# Minibinder mutants against a J domain-containing protein

The target is a J domain-containing protein from Agaricomycetes.

Target sequence: MRQLSKEDVVKIFEEHERRWARLASMDVLSWHSFPWPMLKQPSDPEQLTYIEIQAYVLSPHQPGDKTSKERIKDYLRKWHPDRFETKVLPRVREDDREKVKEGAGTVARHLNKLLSSLSSSAENGLFG

Starting binder sequence: MSEEDKEDLIEVNNLIEQMKVLAPEVEKLGKIDPNEKLFKFYLRVYKGWGEKAARIIEEIKARQ

Here is the predicted structure of the unmutated complex.
């Protein structure tokens, strides 16, 4: 496998956005329907690690000209329980529903931790 | 130091802290299989954060 170019990485992010768009047209969703915010797609919630999500979400090759905080908030709009559990989760097949709920909750918790780390790191780094 | 310089230094610090967190994972994955897509992706991210930090430092210098 050759080295990944910047263009190859951009295509990965673009494909994930297309998968999100396709979800709207699907009748029944499963765990594997979701473009989990990490390169290697997880098979269960325990594989949704902070480090992998951080590297994916804050990649410098994410398309668009957004700040790190704006990027994190964009992902939170997709995964935060307030929207996810009312708009998306009911369409998940019954035998995947609790697993997907746990996964989305884990993603949201890591994203909130990531958002907090930027504010805390910036303050500590400047003064410290 | 201007407010712009302060904001830029905050961003540089955030980038460096992100690199410190990712570095052990990049190192571990590279020892396992340096041809693996996951390693190459994380290495690209790590280098990209470093390149961005360097560009911001150059911008601060250019304003002096």
């Amino acid at each position: 496998m050759r080295q990944l170019s910047k263009e190859d990485v951009v295509k990965i992010f673009e494909e994930h956005e297309r998968r999100w768009a396709r979800l709207a047209s699907m009748d029944v969703l499963s765990w594997h329907s979701f473009p989990w915010p990490m390169l290697k797609q997880p098979s269960d919630p325990e594989q949704l690690t902070y480090i992998e999500i951080q590297a994916y979400v804050l990649s410098p090759h994410q398309p668009g000209d957004k700040t790190s905080k704006e990027r994190i908030k964009d992902y939170l709009r997709k995964w935060h329980p307030d929207r996810f559990e009312t708009k998306v989760l009911p369409r998940v097949r019954e035998d995947d529903r609790e697993k997907v709920k746990e996964g989305a909750g884990t993603v949201a918790r890591h994203l909130n931790k990531l958002l907090s780390s930027l504010s805390s790191s910036a303050e500590n780094g400047l003064f410290g | 130091m201007s407010e712009e310089d302060k904001e830029d230094l905050i961003e540089v610090n955030n980038l460096i802290e992100q690199m410190k967190v990712l570095a052990p994972e990049v190192e571990k994955l590279g020892k396992i299989d340096p041809n693996e897509k996951l390693f190459k992706f994380y290495l690209r991210v790590y280098k990209g954060w470093g390149e961005k930090a360097a560009r911001i430092i150059e911008e601060i210098k250019a304003r002096q």

All structures and binding effects described here are computed predictions, not measurements.

## 1. G48M

As for G48M, the binder ends up with weaker predicted binding. Gly48, in binder helix 2, only grazes target Pro60, and the methionine mutant cannot be placed reliably on the target. There may be too little room here for a long side chain. The starting design remains the baseline.

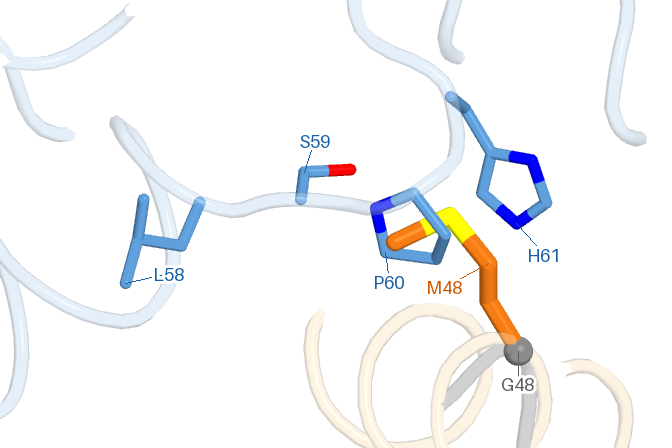
G48M overlaid on the baseline pose near target Leu58, Ser59, Pro60 and His61, with the old residue gray, the new one orange and target residues blue. In every panel, a dashed line is a polar contact in that particular model; a bond that most other predictions lack is treated as absent in the text.

## 2. N35I

Here's what N35I does to this binder: it lowers predicted affinity. Asn35 lies in a binder loop and just brushes target Met1; with isoleucine, no dependable binding mode emerges. So slight a contact does not explain the loss, though the loop may need a backbone shape that suits asparagine. Asn35 stays.

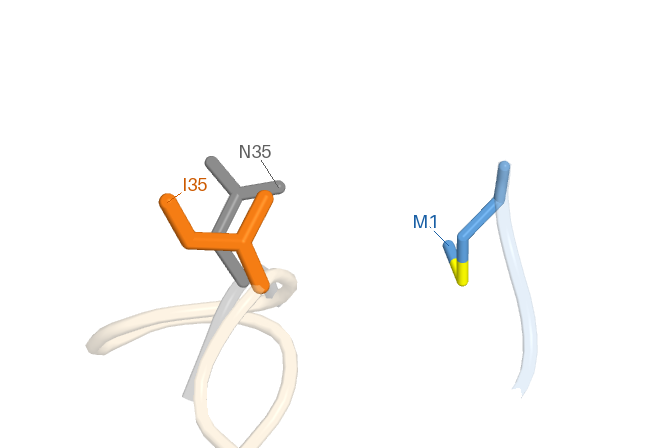
N35I beside target Met1.

## 3. V45Y

Relative to the baseline, V45Y is predicted to bind worse. Val45, in binder helix 2, rests against target Ala55, Ser59 and Pro60, whereas the mutant's placement is uncertain. A tyrosine ring is probably too large for the space valine fills, and the mutation is dropped.

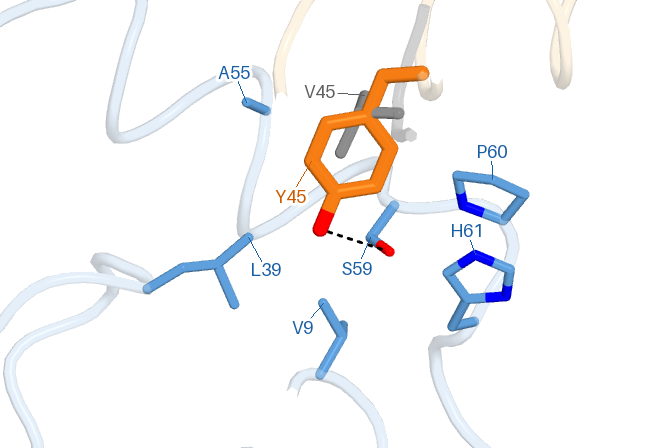
V45Y among target Val9, Leu39, Ala55, Ser59, Pro60 and His61.

## 4. E51Q

Were the binder to take on E51Q, the expected result would be a loss of binding strength. Glu51, in binder helix 2, has only marginal contact with target Lys6, and the neutral glutamine mutant gives no trustworthy complex. The contacts leave this loss unexplained. The baseline keeps Glu51.

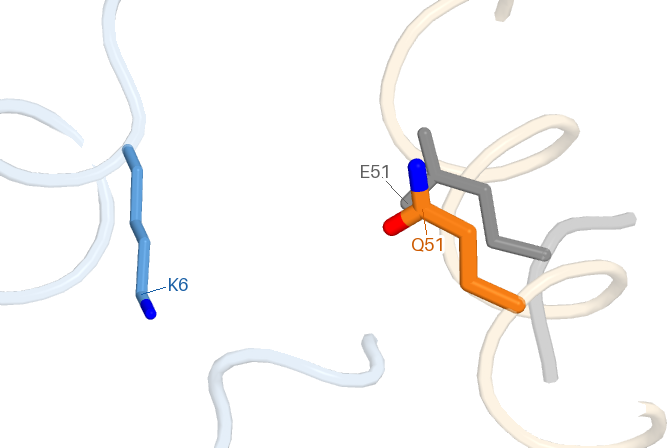
E51Q beside target Lys6.

## 5. K37M

As for K37M, the binder ends up with far stronger predicted binding. Both side chains lie against target Leu39 from binder helix 2, and binder Val21 gains a contact with target Ile51. Methionine plausibly suits the leucine because it offers similar reach without bringing a charge to a nonpolar surface, although the contacts alone hardly account for so large a gain. This mutant becomes the baseline.

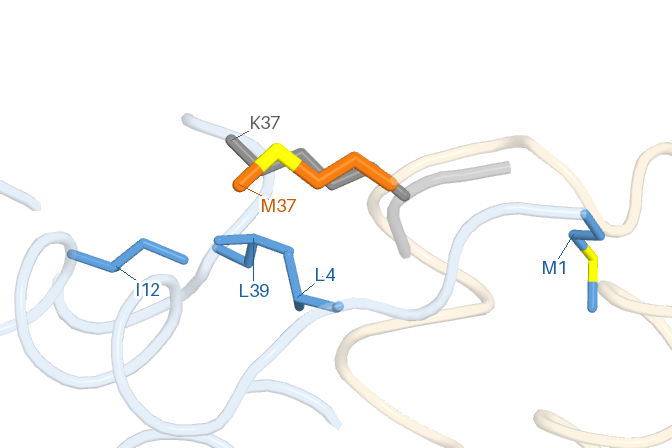
K37M with target Met1, Leu4, Ile12 and Leu39.

## 6. K40M

Here's what K40M does to this binder: it leaves predicted affinity about unchanged. Binder Lys40, in helix 2, touches target Met1 and Leu4 and hydrogen-bonds to the backbone of Arg2. Methionine gives up that bond and lies against target Gln3 and Leu4, so nonpolar packing may offset the lost polar contact. The mutation is not kept.

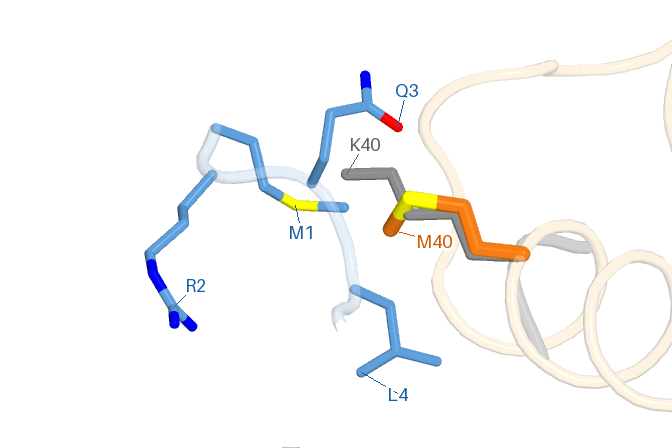
K40M alongside target Met1, Arg2, Gln3 and Leu4.

## 7. L38Y

Relative to the baseline, L38Y is expected to bind worse. Leu38, in binder helix 2, contacts target Leu39, and tyrosine also reaches target Lys40. Elsewhere, binder Gln18 picks up target Leu58, but binder Phe41 and Tyr42 lose target Tyr56 and Glu52, respectively. The larger ring may disturb its neighbours' packing. Leu38 stays.

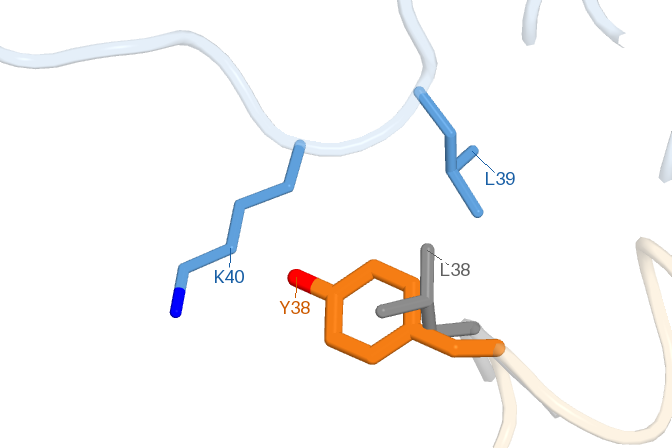
L38Y with target Leu39 and Lys40.

## 8. Q18E/L22Y

Were the binder to take on Q18E/L22Y, the predicted result would be a large loss of binding. In binder helix 1, Gln18 skims target Gln54, Leu58 and Leu118, while Leu22 skims target Ile51 and Ala55. The double mutant has no well-defined placement. A charge near leucines or an oversized ring could be responsible, but the effects cannot be separated. Neither mutation is kept.

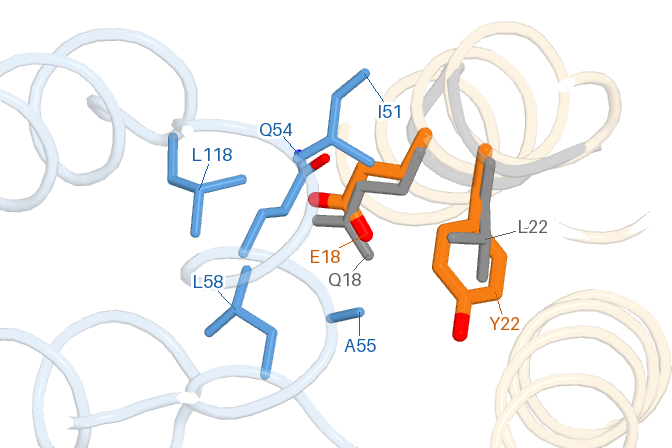
Q18E/L22Y overlaid on the baseline pose, with target Ile51, Gln54, Ala55, Leu58 and Leu118.

## 9. N14I

As for N14I, the binder ends up with far weaker computed binding. Asn14, in binder helix 1, sits against target Leu118, and the mutant yields no reliable complex. A neighbouring leucine might seem to invite a hydrophobic residue, but isoleucine's branched shape or inability to form side-chain hydrogen bonds may fit poorly here. Asn14 is retained.

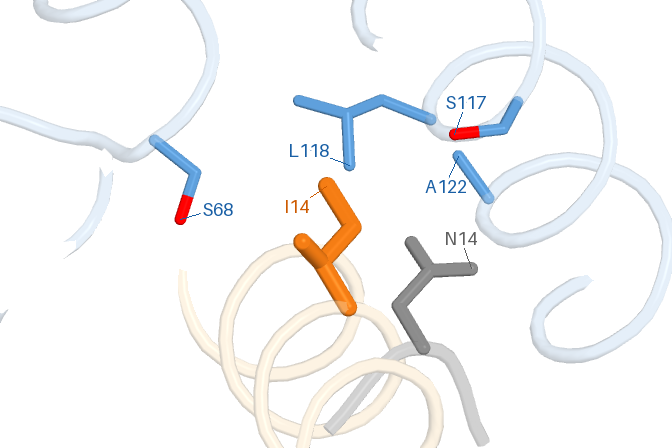
N14I among target Ser68, Ser117, Leu118 and Ala122.

## 10. V45F

Here's what V45F does to this binder: it sharply lowers predicted affinity. Binder Val45 fits against target Ala55, Ser59 and Pro60, and with phenylalanine the binding mode becomes uncertain. Rings with and without a hydroxyl both fare poorly, which points to bulk as the likely problem. The baseline is unchanged.

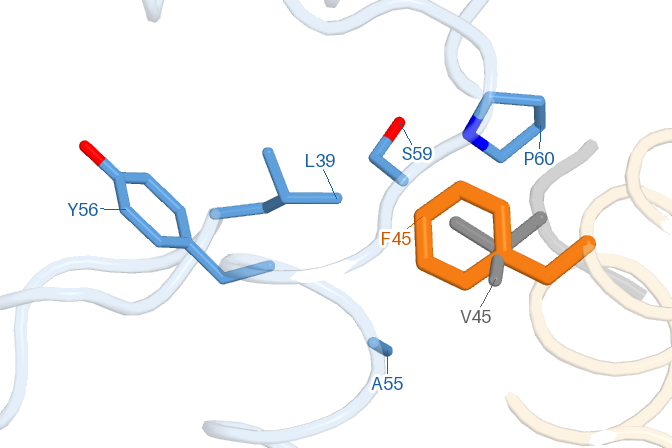
V45F among target Leu39, Ala55, Tyr56, Ser59 and Pro60.

## 11. Y42F

Relative to the baseline, Y42F is predicted to bind better. Tyr42, in binder helix 2, contacts target Glu52 and Ala55; phenylalanine keeps these and adds Ile51. Binder Gln18, Leu22 and Leu38 gain target Leu58, Ile51 and Glu52, respectively, while binder Val21 and Lys40 lose target Ile51 and Leu4. Removing the hydroxyl probably lets the ring settle against the nonpolar isoleucine. Y42F joins K37M in the baseline.

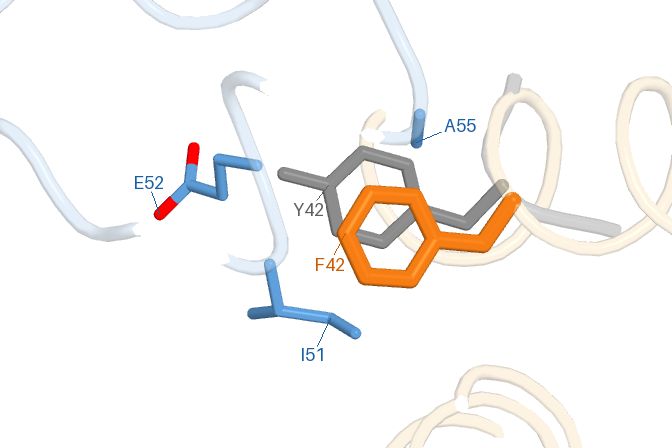
Y42F with target Ile51, Glu52 and Ala55.

## 12. E51Y

Were the binder to take on E51Y, the expected result would be essentially no change in binding. In this baseline, binder Glu51 forms a salt bridge with target Lys6, whereas tyrosine finds no lasting partner. Binder Lys6 and Ile10 gain target Phe127, and binder Arg44 no longer sits near the like charge of target Lys6. Either the bridge matters little or these shifts compensate. Glu51 stays.

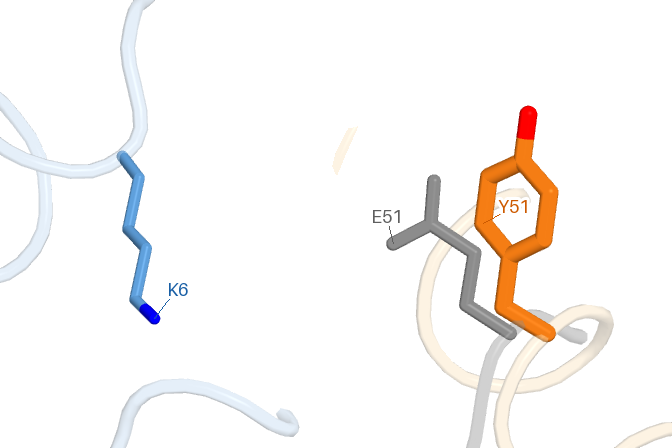
E51Y beside target Lys6.

## 13. F41M

As for F41M, the binder ends up with much weaker predicted binding. Phe41, in binder helix 2, nestles among target Leu4, Val9, Phe13, Leu39, Ala55 and Tyr56. Methionine reaches only target Leu4, Ile12 and Leu39, and binder Leu38 and Phe42 also lose packing. Despite some gains elsewhere, a flexible chain apparently cannot replace the ring in this hydrophobic pocket. The mutation is dropped.

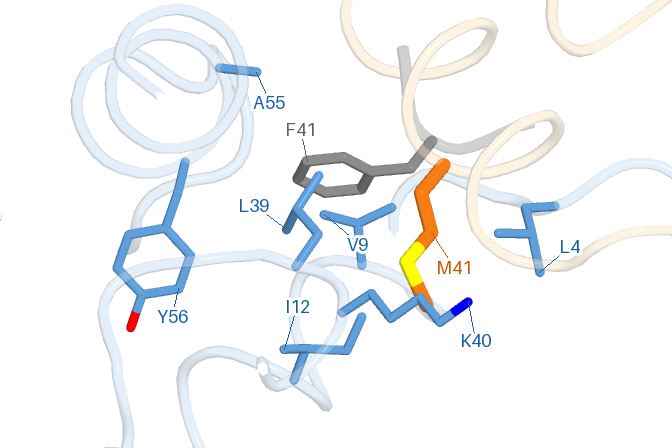
F41M among target Leu4, Val9, Ile12, Leu39, Lys40, Ala55 and Tyr56.

## 14. V45K

Here's what V45K does to this binder: it greatly lowers modelled affinity. Binder Val45 touches target Ala55 and Ser59 in this baseline, and the lysine mutant cannot be positioned with any certainty. Like the aromatic replacements, lysine probably overfills the site, and burying its charge could add a further cost. Val45 stays.

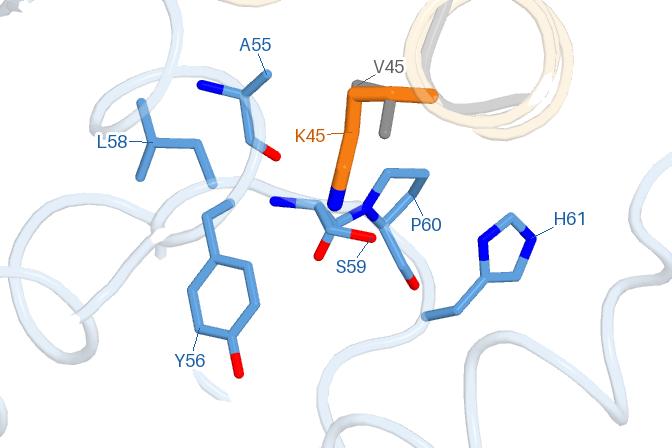
V45K overlaid on the baseline pose, with target Ala55, Tyr56, Leu58, Ser59, Pro60 and His61.

## 15. L22P

Relative to the baseline, L22P is expected to bind far worse. Binder Leu22 leans on target Ile51, while the proline mutant lacks a credible binding mode. Proline has no backbone amide hydrogen to donate, so it probably distorts helix 1 as well as removing the leucine's packing. The baseline keeps Leu22.

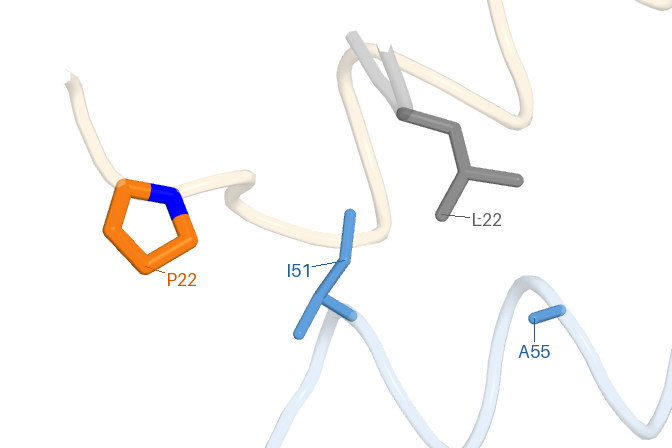
L22P overlaid on the baseline pose, with target Ile51 and Ala55.

## 16. F41I

Were the binder to take on F41I, the predicted result would be a steep loss of binding. Isoleucine retains target Leu4 and Leu39 but loses the ring's contacts with Val9, Phe13, Ala55 and Tyr56. Binder Val45 also parts from target Ser59. Together with F41M, this suggests that the pocket needs aromatic size and shape as well as hydrophobicity. Phe41 stays.

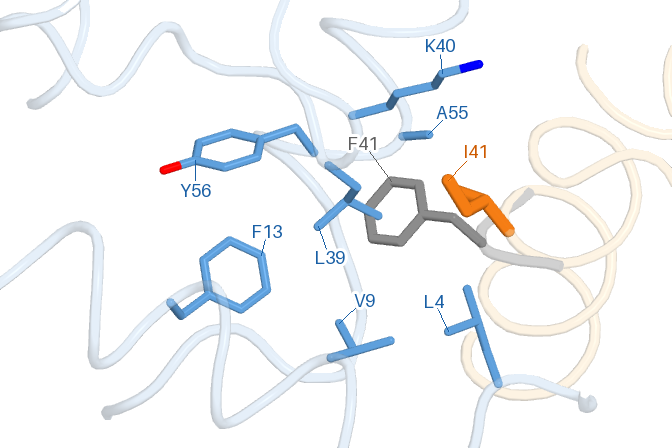
F41I among target Leu4, Val9, Phe13, Leu39, Lys40, Ala55 and Tyr56.

## 17. E11Y/L38D

As for E11Y/L38D, the binder ends up with far weaker predicted binding. Glu11, in binder helix 1, is only just in reach of target Ser68, and binder Leu38 rests on target Glu52. The mutant's placement is unresolved. Aspartate could repel that glutamate and is a poor helix former, but the tyrosine may also contribute. Neither mutation is carried forward.

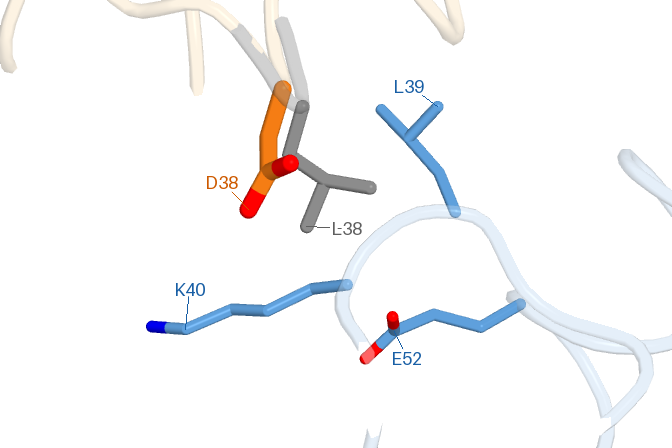
L38D overlaid on the baseline pose, with target Leu39, Lys40 and Glu52.

## 18. K40Q/R44L

Here's what K40Q/R44L does to this binder: it raises predicted affinity. In helix 2, binder Lys40 hydrogen-bonds to the backbone of target Arg2; glutamine instead bonds to the backbone of target Leu4 and lies against Gln3 and Leu4. Binder Arg44 touches target Lys6 and His61, bringing its positive charge close to the lysine's. Leucine contacts target Leu4 and Ser5, with a backbone hydrogen bond to His61.

Binder Glu11 also gains packing against target Thr67 and hydrogen bonds to Ser68. Relief of charge repulsion and a closer fit around target Leu4 are plausible causes, but neither mutation can be credited alone. Both enter the baseline.

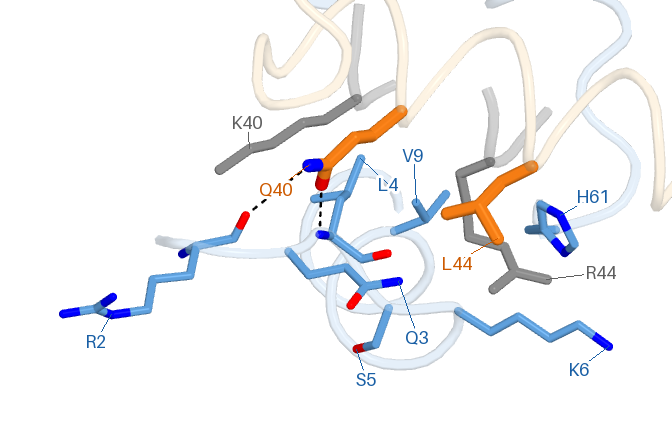
K40Q/R44L with target Arg2, Gln3, Leu4, Ser5, Lys6, Val9 and His61.

## 19. L22M

Relative to the baseline, L22M is predicted to bind about the same. Binder Leu22 contacts target Ile51, and methionine extends to Ala55 as well. Meanwhile, binder Ile10 and Trp49 lose target Ser121 and Ala55, respectively. Either nonpolar, helix-compatible side chain seems adequate here, and the baseline keeps leucine.

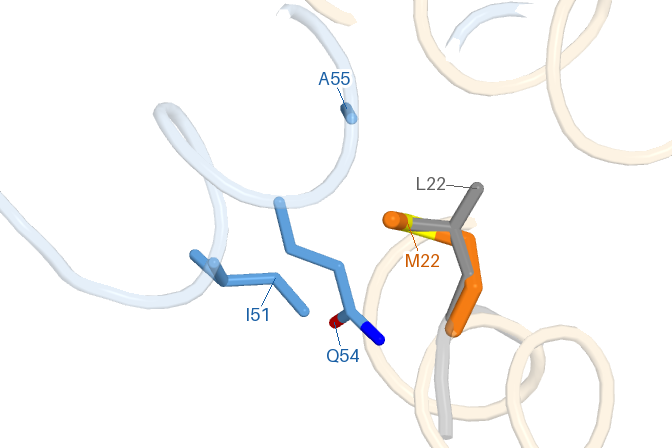
L22M with target Ile51, Gln54 and Ala55.

## The best design

The best design carries K37M/K40Q/Y42F/R44L. It is predicted to bind far better than the starting binder, and its interface is modelled with confidence.

Final binder sequence: MSEEDKEDLIEVNNLIEQMKVLAPEVEKLGKIDPNEMLFQFFLLVYKGWGEKAARIIEEIKARQ

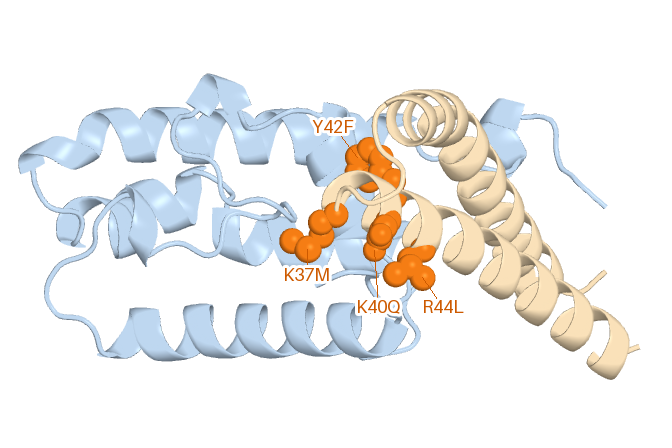
The whole final complex, with the target pale blue, the binder pale orange and the side chains of K37M/K40Q/Y42F/R44L as orange spheres.

## What this target wants from a binder

The predictions favor a largely nonpolar face on binder helix 2. At its centre, Phe41 fills the target pocket lined by Leu4, Val9, Phe13, Leu39, Ala55 and Tyr56, and a compact Val45 fits against target Ala55 and Ser59. Binder position 37 prefers methionine to lysine beside target Leu39, and position 42 prefers phenylalanine to tyrosine beside target Ile51. Binder Trp49 covers target Leu58 and Pro60, though no mutant tests it.

Near the target's N-terminus, the predictions favor the binder's neutral Gln40 and Leu44, as a pair, over lysine and arginine. On binder helix 1, they favor keeping Asn14, which in the final model touches target Leu118 and hydrogen-bonds to the backbone of Ser119. Binder position 22 accepts leucine or methionine against target Ile51.

The binder changes to avoid, on these predictions, are large side chains at 45, aliphatic replacements at 41, tyrosine at 38, isoleucine at 14 and proline at 22. Light contact is no guarantee of tolerance either, since G48M, N35I and E51Q all lower predicted binding.